The target is the bacterial DNA-binding transcriptional regulator BolA: MTTTTTRKDSIQSKLLHALAPVHLDVENESRMHSVPVGSETHFKVLVVSEAFRGLSPVERHRRVNEILREEFRAGLHALTIRAMTPDEWERQGGAGFQSPACLGGSKADPGAKSG

The starting antibody Fv, numbered sequentially along each chain: VH: EVQLVESGGGLVQPGGSLRLSCAASGFTYDDSEMHWVRQAPGKGLEWVASIDLYSGKTYYADSVKGRFTISADTSKNTAYLQMNSLRAEDTAVYYCARTPVPEWGGPEIYYWGQGTLVTVSS VL: DIQMTQSPSSLSASVGDRVTITCRASQSIFSYLAWYQQKPGKAPKLLIYSASTLQSGVPSRFSGSRSGTDFTLTISSLQPEDFATYYCQQYLSNKWTFGEGTKVEIK

All structures and effects on binding here are computed rather than measured, and rest on how a structure prediction model judges the interface.

Q: What does heavy-chain Y54A + light-chain S31I + S93Y do?

A: The candidate ranks far worse than the starting template. In CDR-H2, Y54 lies against BolA's G54, L55 and S56, while the two light-chain serines only graze the target. Losing the ring's cover over that loop is a plausible cause, but the candidate has no reliable pose and no mutation is isolated.

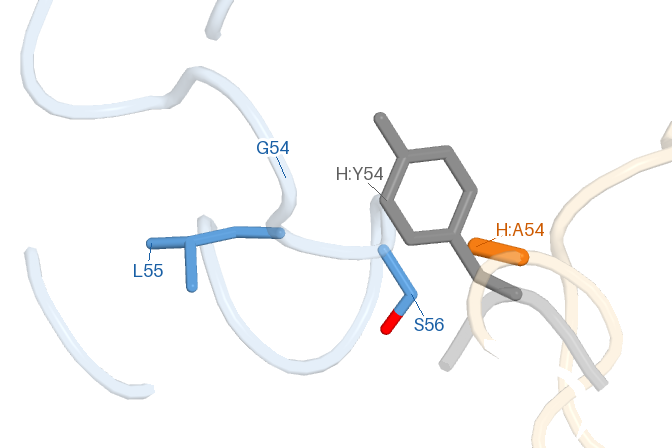
Heavy-chain Y54A beside target G54, L55 and S56, with the old side chain gray, the new one orange and target residues blue. In every panel, a dashed line is a polar contact in that particular model; a bond that most other predictions lack is treated as absent in the text.

Q: How does light-chain Y32F, in CDR-L1, fare?

A: It ranks about level, so the template stays. Phenylalanine keeps the packing against target H61, R62 and N65 but gives up tyrosine's hydrogen bonds to them, and the pose shifts. The hydroxyl seems dispensable.

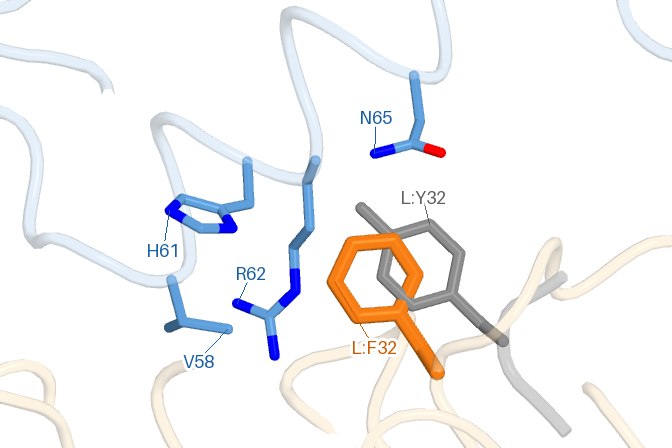
Light-chain Y32F near target H61, R62 and N65.

Q: What about heavy-chain D31E + V101G + P102L?

A: This is expected to hurt. In the template, D31 rests on target P57 and V101 on V58, while P102 skims H61. Glycine removes a hydrophobic side chain and losing proline may loosen CDR-H3, though the new pose is too uncertain to confirm either cause.

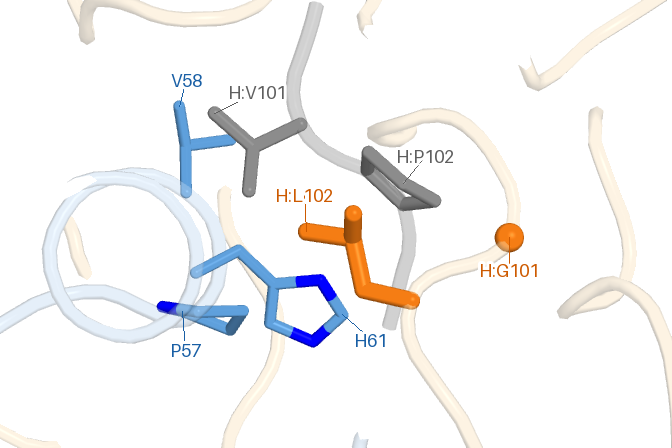
Heavy-chain V101G + P102L with target P57, V58 and H61.

Q: What follows from light-chain S31T + Y32P + N94K?

A: Binding is predicted to diminish, and no dependable pose emerges. Of the original residues, only Y32 makes substantial contact. Proline removes its ring from the target helix bearing H61, R62 and N65 and constrains the backbone, making it a likely contributor.

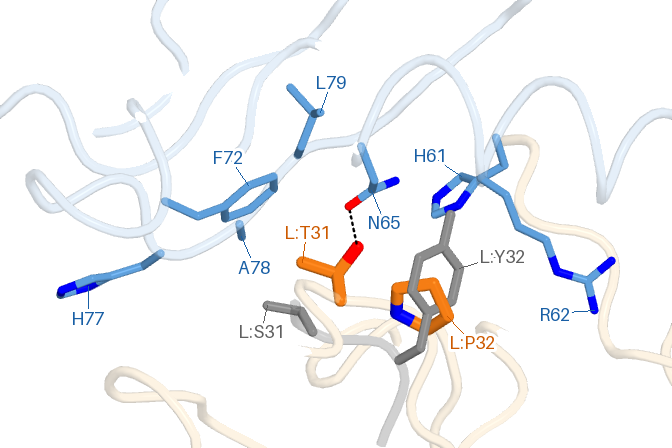
Light-chain S31T + Y32P near target H61, R62, N65 and H77.

Q: Where does heavy-chain E33Y + D52G + light-chain N94E rank?

A: It ranks far worse. E33, in CDR-H1, touches target V58 and forms a salt bridge with R62, which tyrosine cannot reproduce. D52G removes an acid close to target E59, but any relief of repulsion is evidently not enough. Without a trustworthy pose, the causes stay entangled.

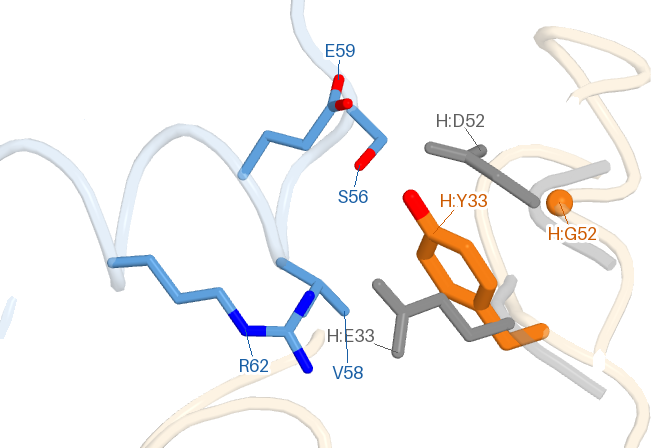
Heavy-chain E33Y + D52G laid onto the template's pose, with target S56, V58, E59 and R62.

Q: What does light-chain N94V do alone?

A: It is expected to hurt. This CDR-L3 asparagine only brushes target R62, and the valine candidate cannot be placed with confidence, so the contacts do not explain the result.

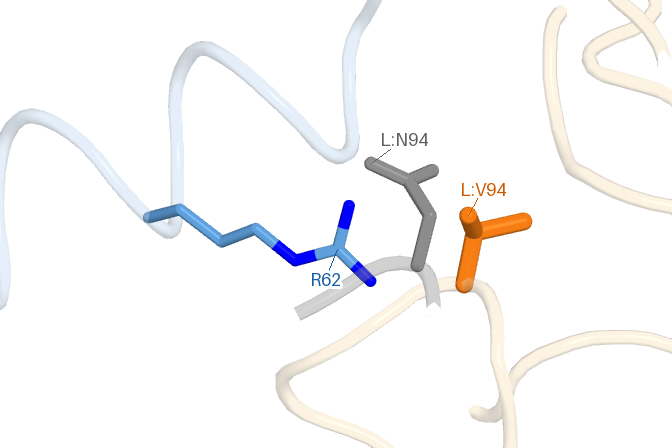
Light-chain N94V beside target R62.

Q: How does heavy-chain G105F + light-chain Y91L + L92V compare?

A: It ranks far worse, with an unresolved pose. In the template, Y91 and L92 hydrogen-bond to target R62 through their backbones, and heavy-chain G105 has no lasting contact. New side chains might displace that CDR-L3 backbone, or phenylalanine might crowd CDR-H3.

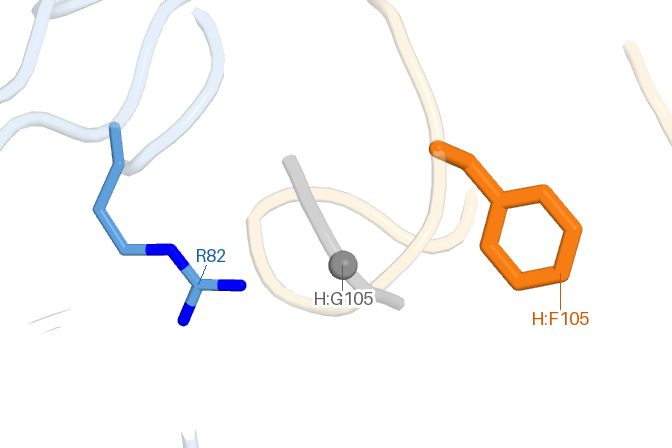
Heavy-chain G105F laid onto the template's pose, near target R82.

Q: What comes of heavy-chain D31M + W104I + light-chain Y32H?

A: The combination is predicted to diminish binding, and its pose is uncertain. W104, in CDR-H3, spreads across target strand residues K44, L46, T80, I81 and R82 and reaches F97. Isoleucine is probably too small to cover that surface. However, D31 on target P57 and Y32 on the target helix change too, so the blame may be shared.

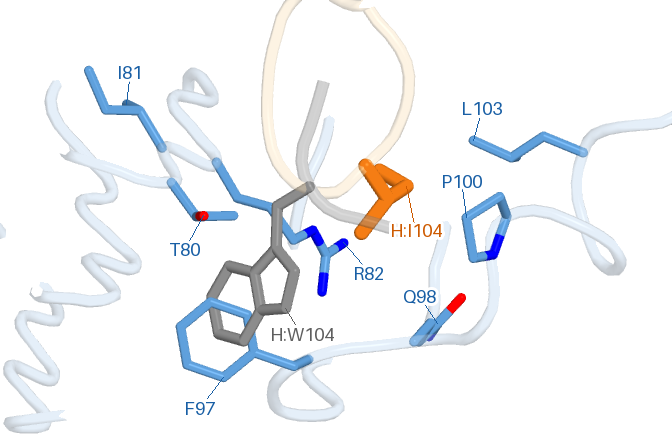
Heavy-chain W104I near target T80, I81, R82 and F97.

Q: What happens with heavy-chain G56R + E108I + light-chain W96Y?

A: The candidate ranks better and becomes the template. Y96, in CDR-L3, hydrogen-bonds to target R62, whereas tryptophan makes no lasting contact. Neither heavy-chain position consistently engages BolA before or after. As the pose shifts, heavy-chain P102 and P107 settle on target V58, and heavy-chain E33 loses its salt bridge to R62. The new hydroxyl may contribute, but it is not tested alone.

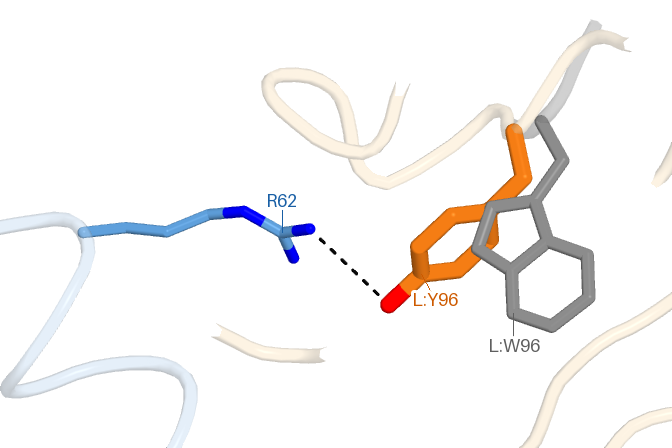
Light-chain W96Y beside target R62, with the old binder laid onto the new pose.

Q: What does light-chain Y32F do on this template?

A: Here it is predicted to boost binding, and it is carried forward. Tyrosine's hydrogen bonds to target H61 and N65 disappear, while phenylalanine stays against N65 and also meets F72. In the shifted pose, light-chain F30 reaches target R73, and light-chain S50 gains a backbone hydrogen bond to H77 as light-chain S31 loses one to the H77 backbone. The added aromatic contact may explain why a mutation that is neutral on the starting design helps in this setting.

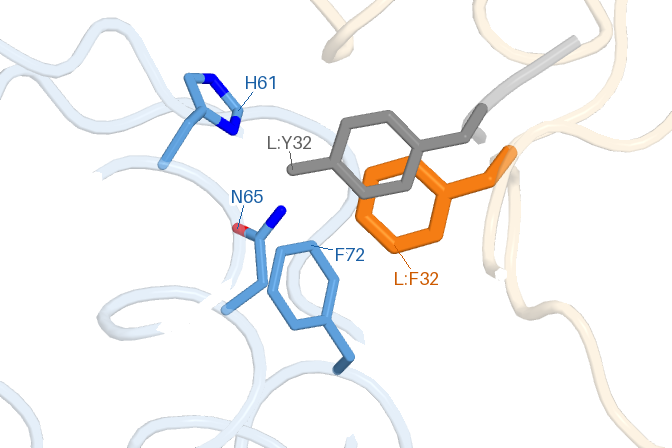
Light-chain Y32F with target H61, N65 and F72.

Q: How does light-chain K95P fare?

A: It ranks worse. Neither residue at this CDR-L3 position holds a contact with BolA. Nearby, light-chain Y91 loses its backbone hydrogen bond to target R62, although light-chain Y96 gains packing there. Proline may bend the loop into a shape less suited to that arginine.

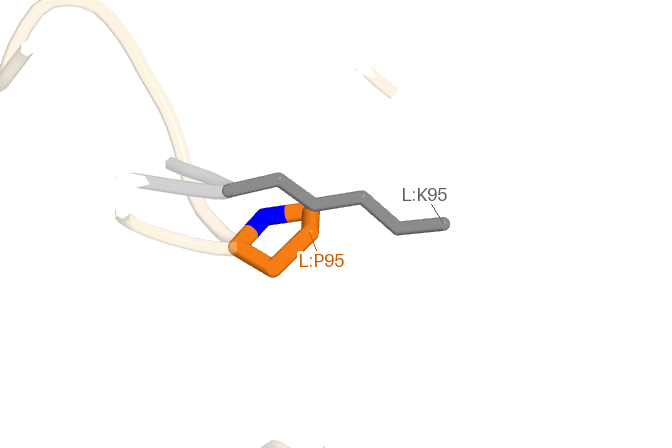
Light-chain K95P, with no target residue close enough to be drawn.

Q: What about heavy-chain K57R + P100E + G106Q?

A: This is expected to help, and the candidate becomes the template. In CDR-H2, arginine keeps lysine's salt bridge to target E59. In CDR-H3, E100 gives up proline's contacts with target D109 and G111, and Q106 only grazes A78 and L79, where glycine skims H61. The pose moves so that heavy-chain P102 leaves the target helix, while heavy-chain E103 rests on target R82 and W104 picks up K44 and L46. A closer fit to the strands may account for the gain, though no single mutation can be credited.

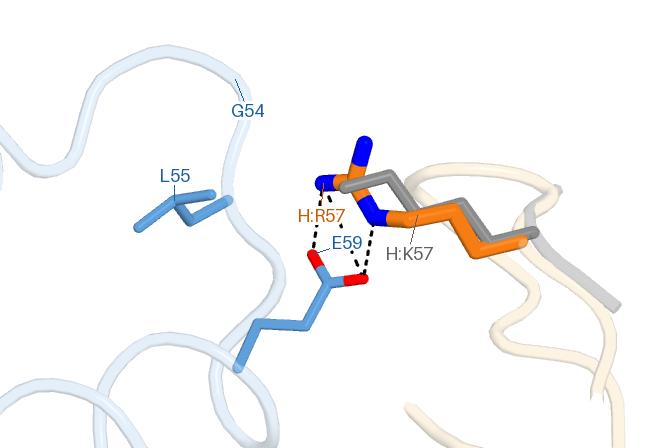
Heavy-chain K57R near target G54, L55 and E59.

Q: What follows from heavy-chain S55D?

A: Binding is predicted to diminish. This CDR-H2 serine hydrogen-bonds to target E59, whereas aspartate merely brushes S56. The pose shifts and heavy-chain R57 loses its salt bridge to E59. Replacing a hydrogen-bond donor with a negative charge probably pushes the loop away from that glutamate.

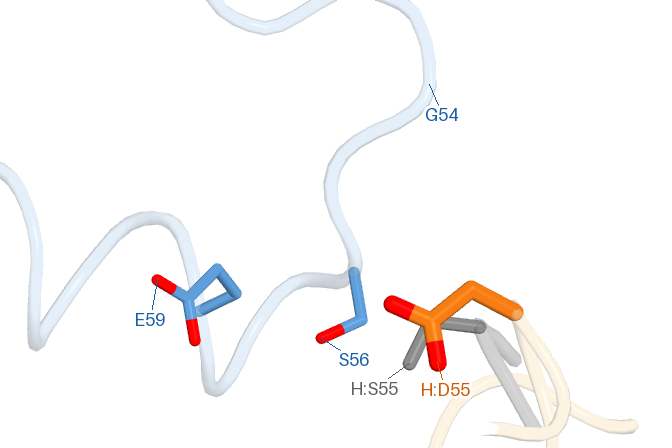
Heavy-chain S55D with target G54, S56 and E59.

Q: Where does heavy-chain V101W + W104Y + Y111S rank?

A: It ranks far worse. W101 keeps valine's contact with target P57 and adds H61, and position 111 stays off the interface. Y104, however, touches only target T80 and P100, where tryptophan spans K44 to L46, T80 to R82, and F97. Heavy-chain E103 also loses its salt bridge to R82 in the altered pose. Reduced cover of the strands is the likeliest explanation.

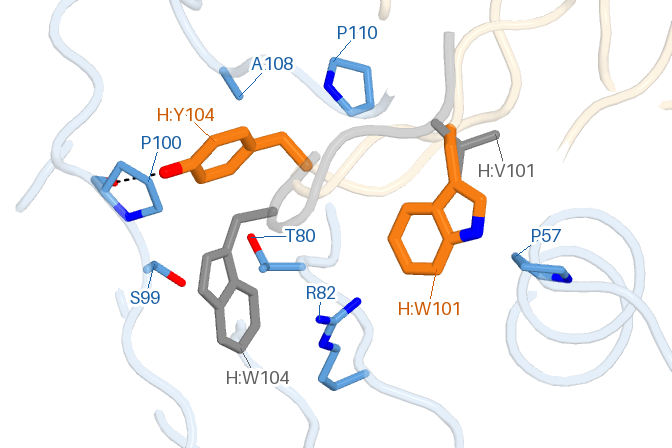
Heavy-chain V101W + W104Y near target P57, T80, R82 and P100, with the old binder laid onto the new pose.

Q: How does heavy-chain D31I + E33L + light-chain S50T compare?

A: These mutations are expected to hurt. I31 trades a glancing contact with target P57 for packing on G104, and L33 stays against V58. In CDR-L2, T50 lacks serine's backbone hydrogen bond to target H77. As the pose shifts, light-chain S52 and Y91 also lose their hydrogen bonds to H77 and R62, respectively. The added hydrophobic surface seems not to repay these polar losses.

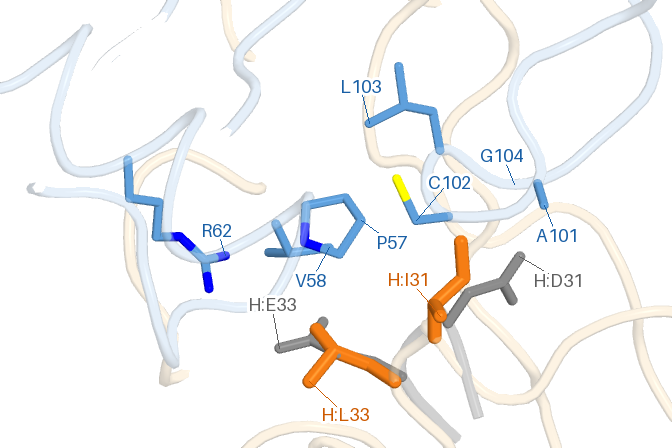
Heavy-chain D31I + E33L near target P57, V58, R62 and G104.

Q: What does heavy-chain D52A do?

A: It is predicted to diminish binding greatly. Although D52 sits near the like charge of target E59, it packs against that residue and hydrogen-bonds to S56. Alanine scarcely reaches either. The pose shifts, giving heavy-chain Y59 a hydrogen bond to E59 but costing light-chain Y91 its bond to R62. The aspartate's role in positioning CDR-H2 appears to outweigh any repulsion.

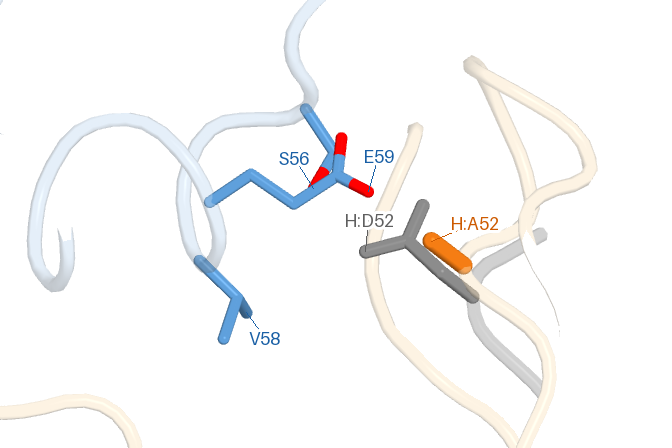
Heavy-chain D52A beside target S56, V58 and E59.

Q: What happens with heavy-chain W104L + Y111D + light-chain N94V?

A: The candidate ranks worse. Leucine reduces tryptophan's broad footprint to packing and a backbone hydrogen bond at target T80, and position 111 remains out of contact. V94 lies more fully against target R62 than asparagine does, but light-chain Y91 loses its hydrogen bond there as the pose moves. The smaller side chain at 104 probably matters, though N94V also hurts alone on the starting design.

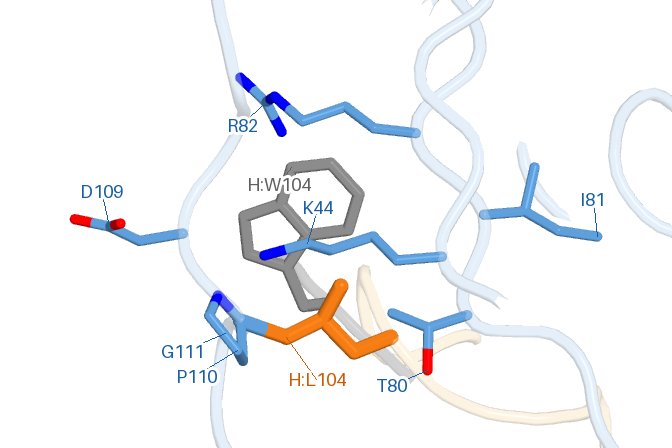
Heavy-chain W104L near target K44, T80, I81 and R82.

The best design carries heavy-chain G56R + K57R + P100E + G106Q + E108I and light-chain Y32F + W96Y. It ranks far better than the start, and its interface is predicted with moderate confidence.

Its sequence is: VH: EVQLVESGGGLVQPGGSLRLSCAASGFTYDDSEMHWVRQAPGKGLEWVASIDLYSRRTYYADSVKGRFTISADTSKNTAYLQMNSLRAEDTAVYYCARTEVPEWGQPIIYYWGQGTLVTVSS VL: DIQMTQSPSSLSASVGDRVTITCRASQSIFSFLAWYQQKPGKAPKLLIYSASTLQSGVPSRFSGSRSGTDFTLTISSLQPEDFATYYCQQYLSNKYTFGEGTKVEIK

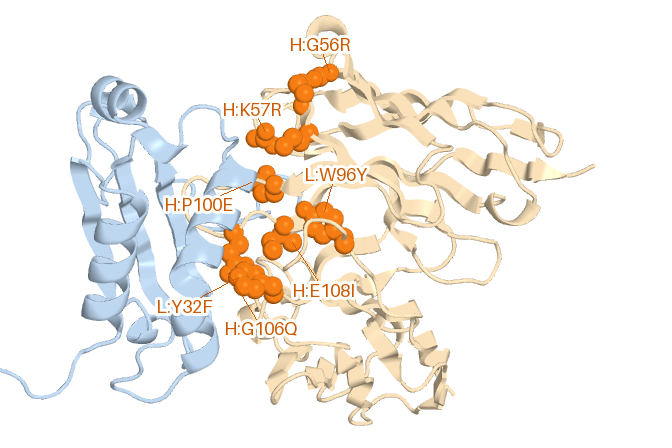
The whole final complex, with BolA pale blue, the binder pale orange and side chains that differ from the start as orange spheres.

Against BolA, the predictions favor a large aromatic side chain over the target's strands, supplied by heavy-chain W104, with the acidic E103 beside it pairing with target R82. Every candidate with a smaller residue at 104 ranks worse, although each carries other mutations too. Around target G54 to E59, they favor heavy-chain D52 as a hydrogen-bond partner, a ring at Y54, a neutral donor at S55 and a positive charge at 57. Trimming D52 to alanine or putting aspartate at 55 is best avoided.

On the light chain, the predictions favor the hydrophobic rings of F30 and F32 against target F72, and small polar serines at 31, 50 and 52 around H77. Target R62 is met by light-chain Y96 and the backbone of Y91 and S93, so the shape of CDR-L3 appears to matter even where its side chains hardly meet the target, and valine at 94 and proline at 95 are both disfavored.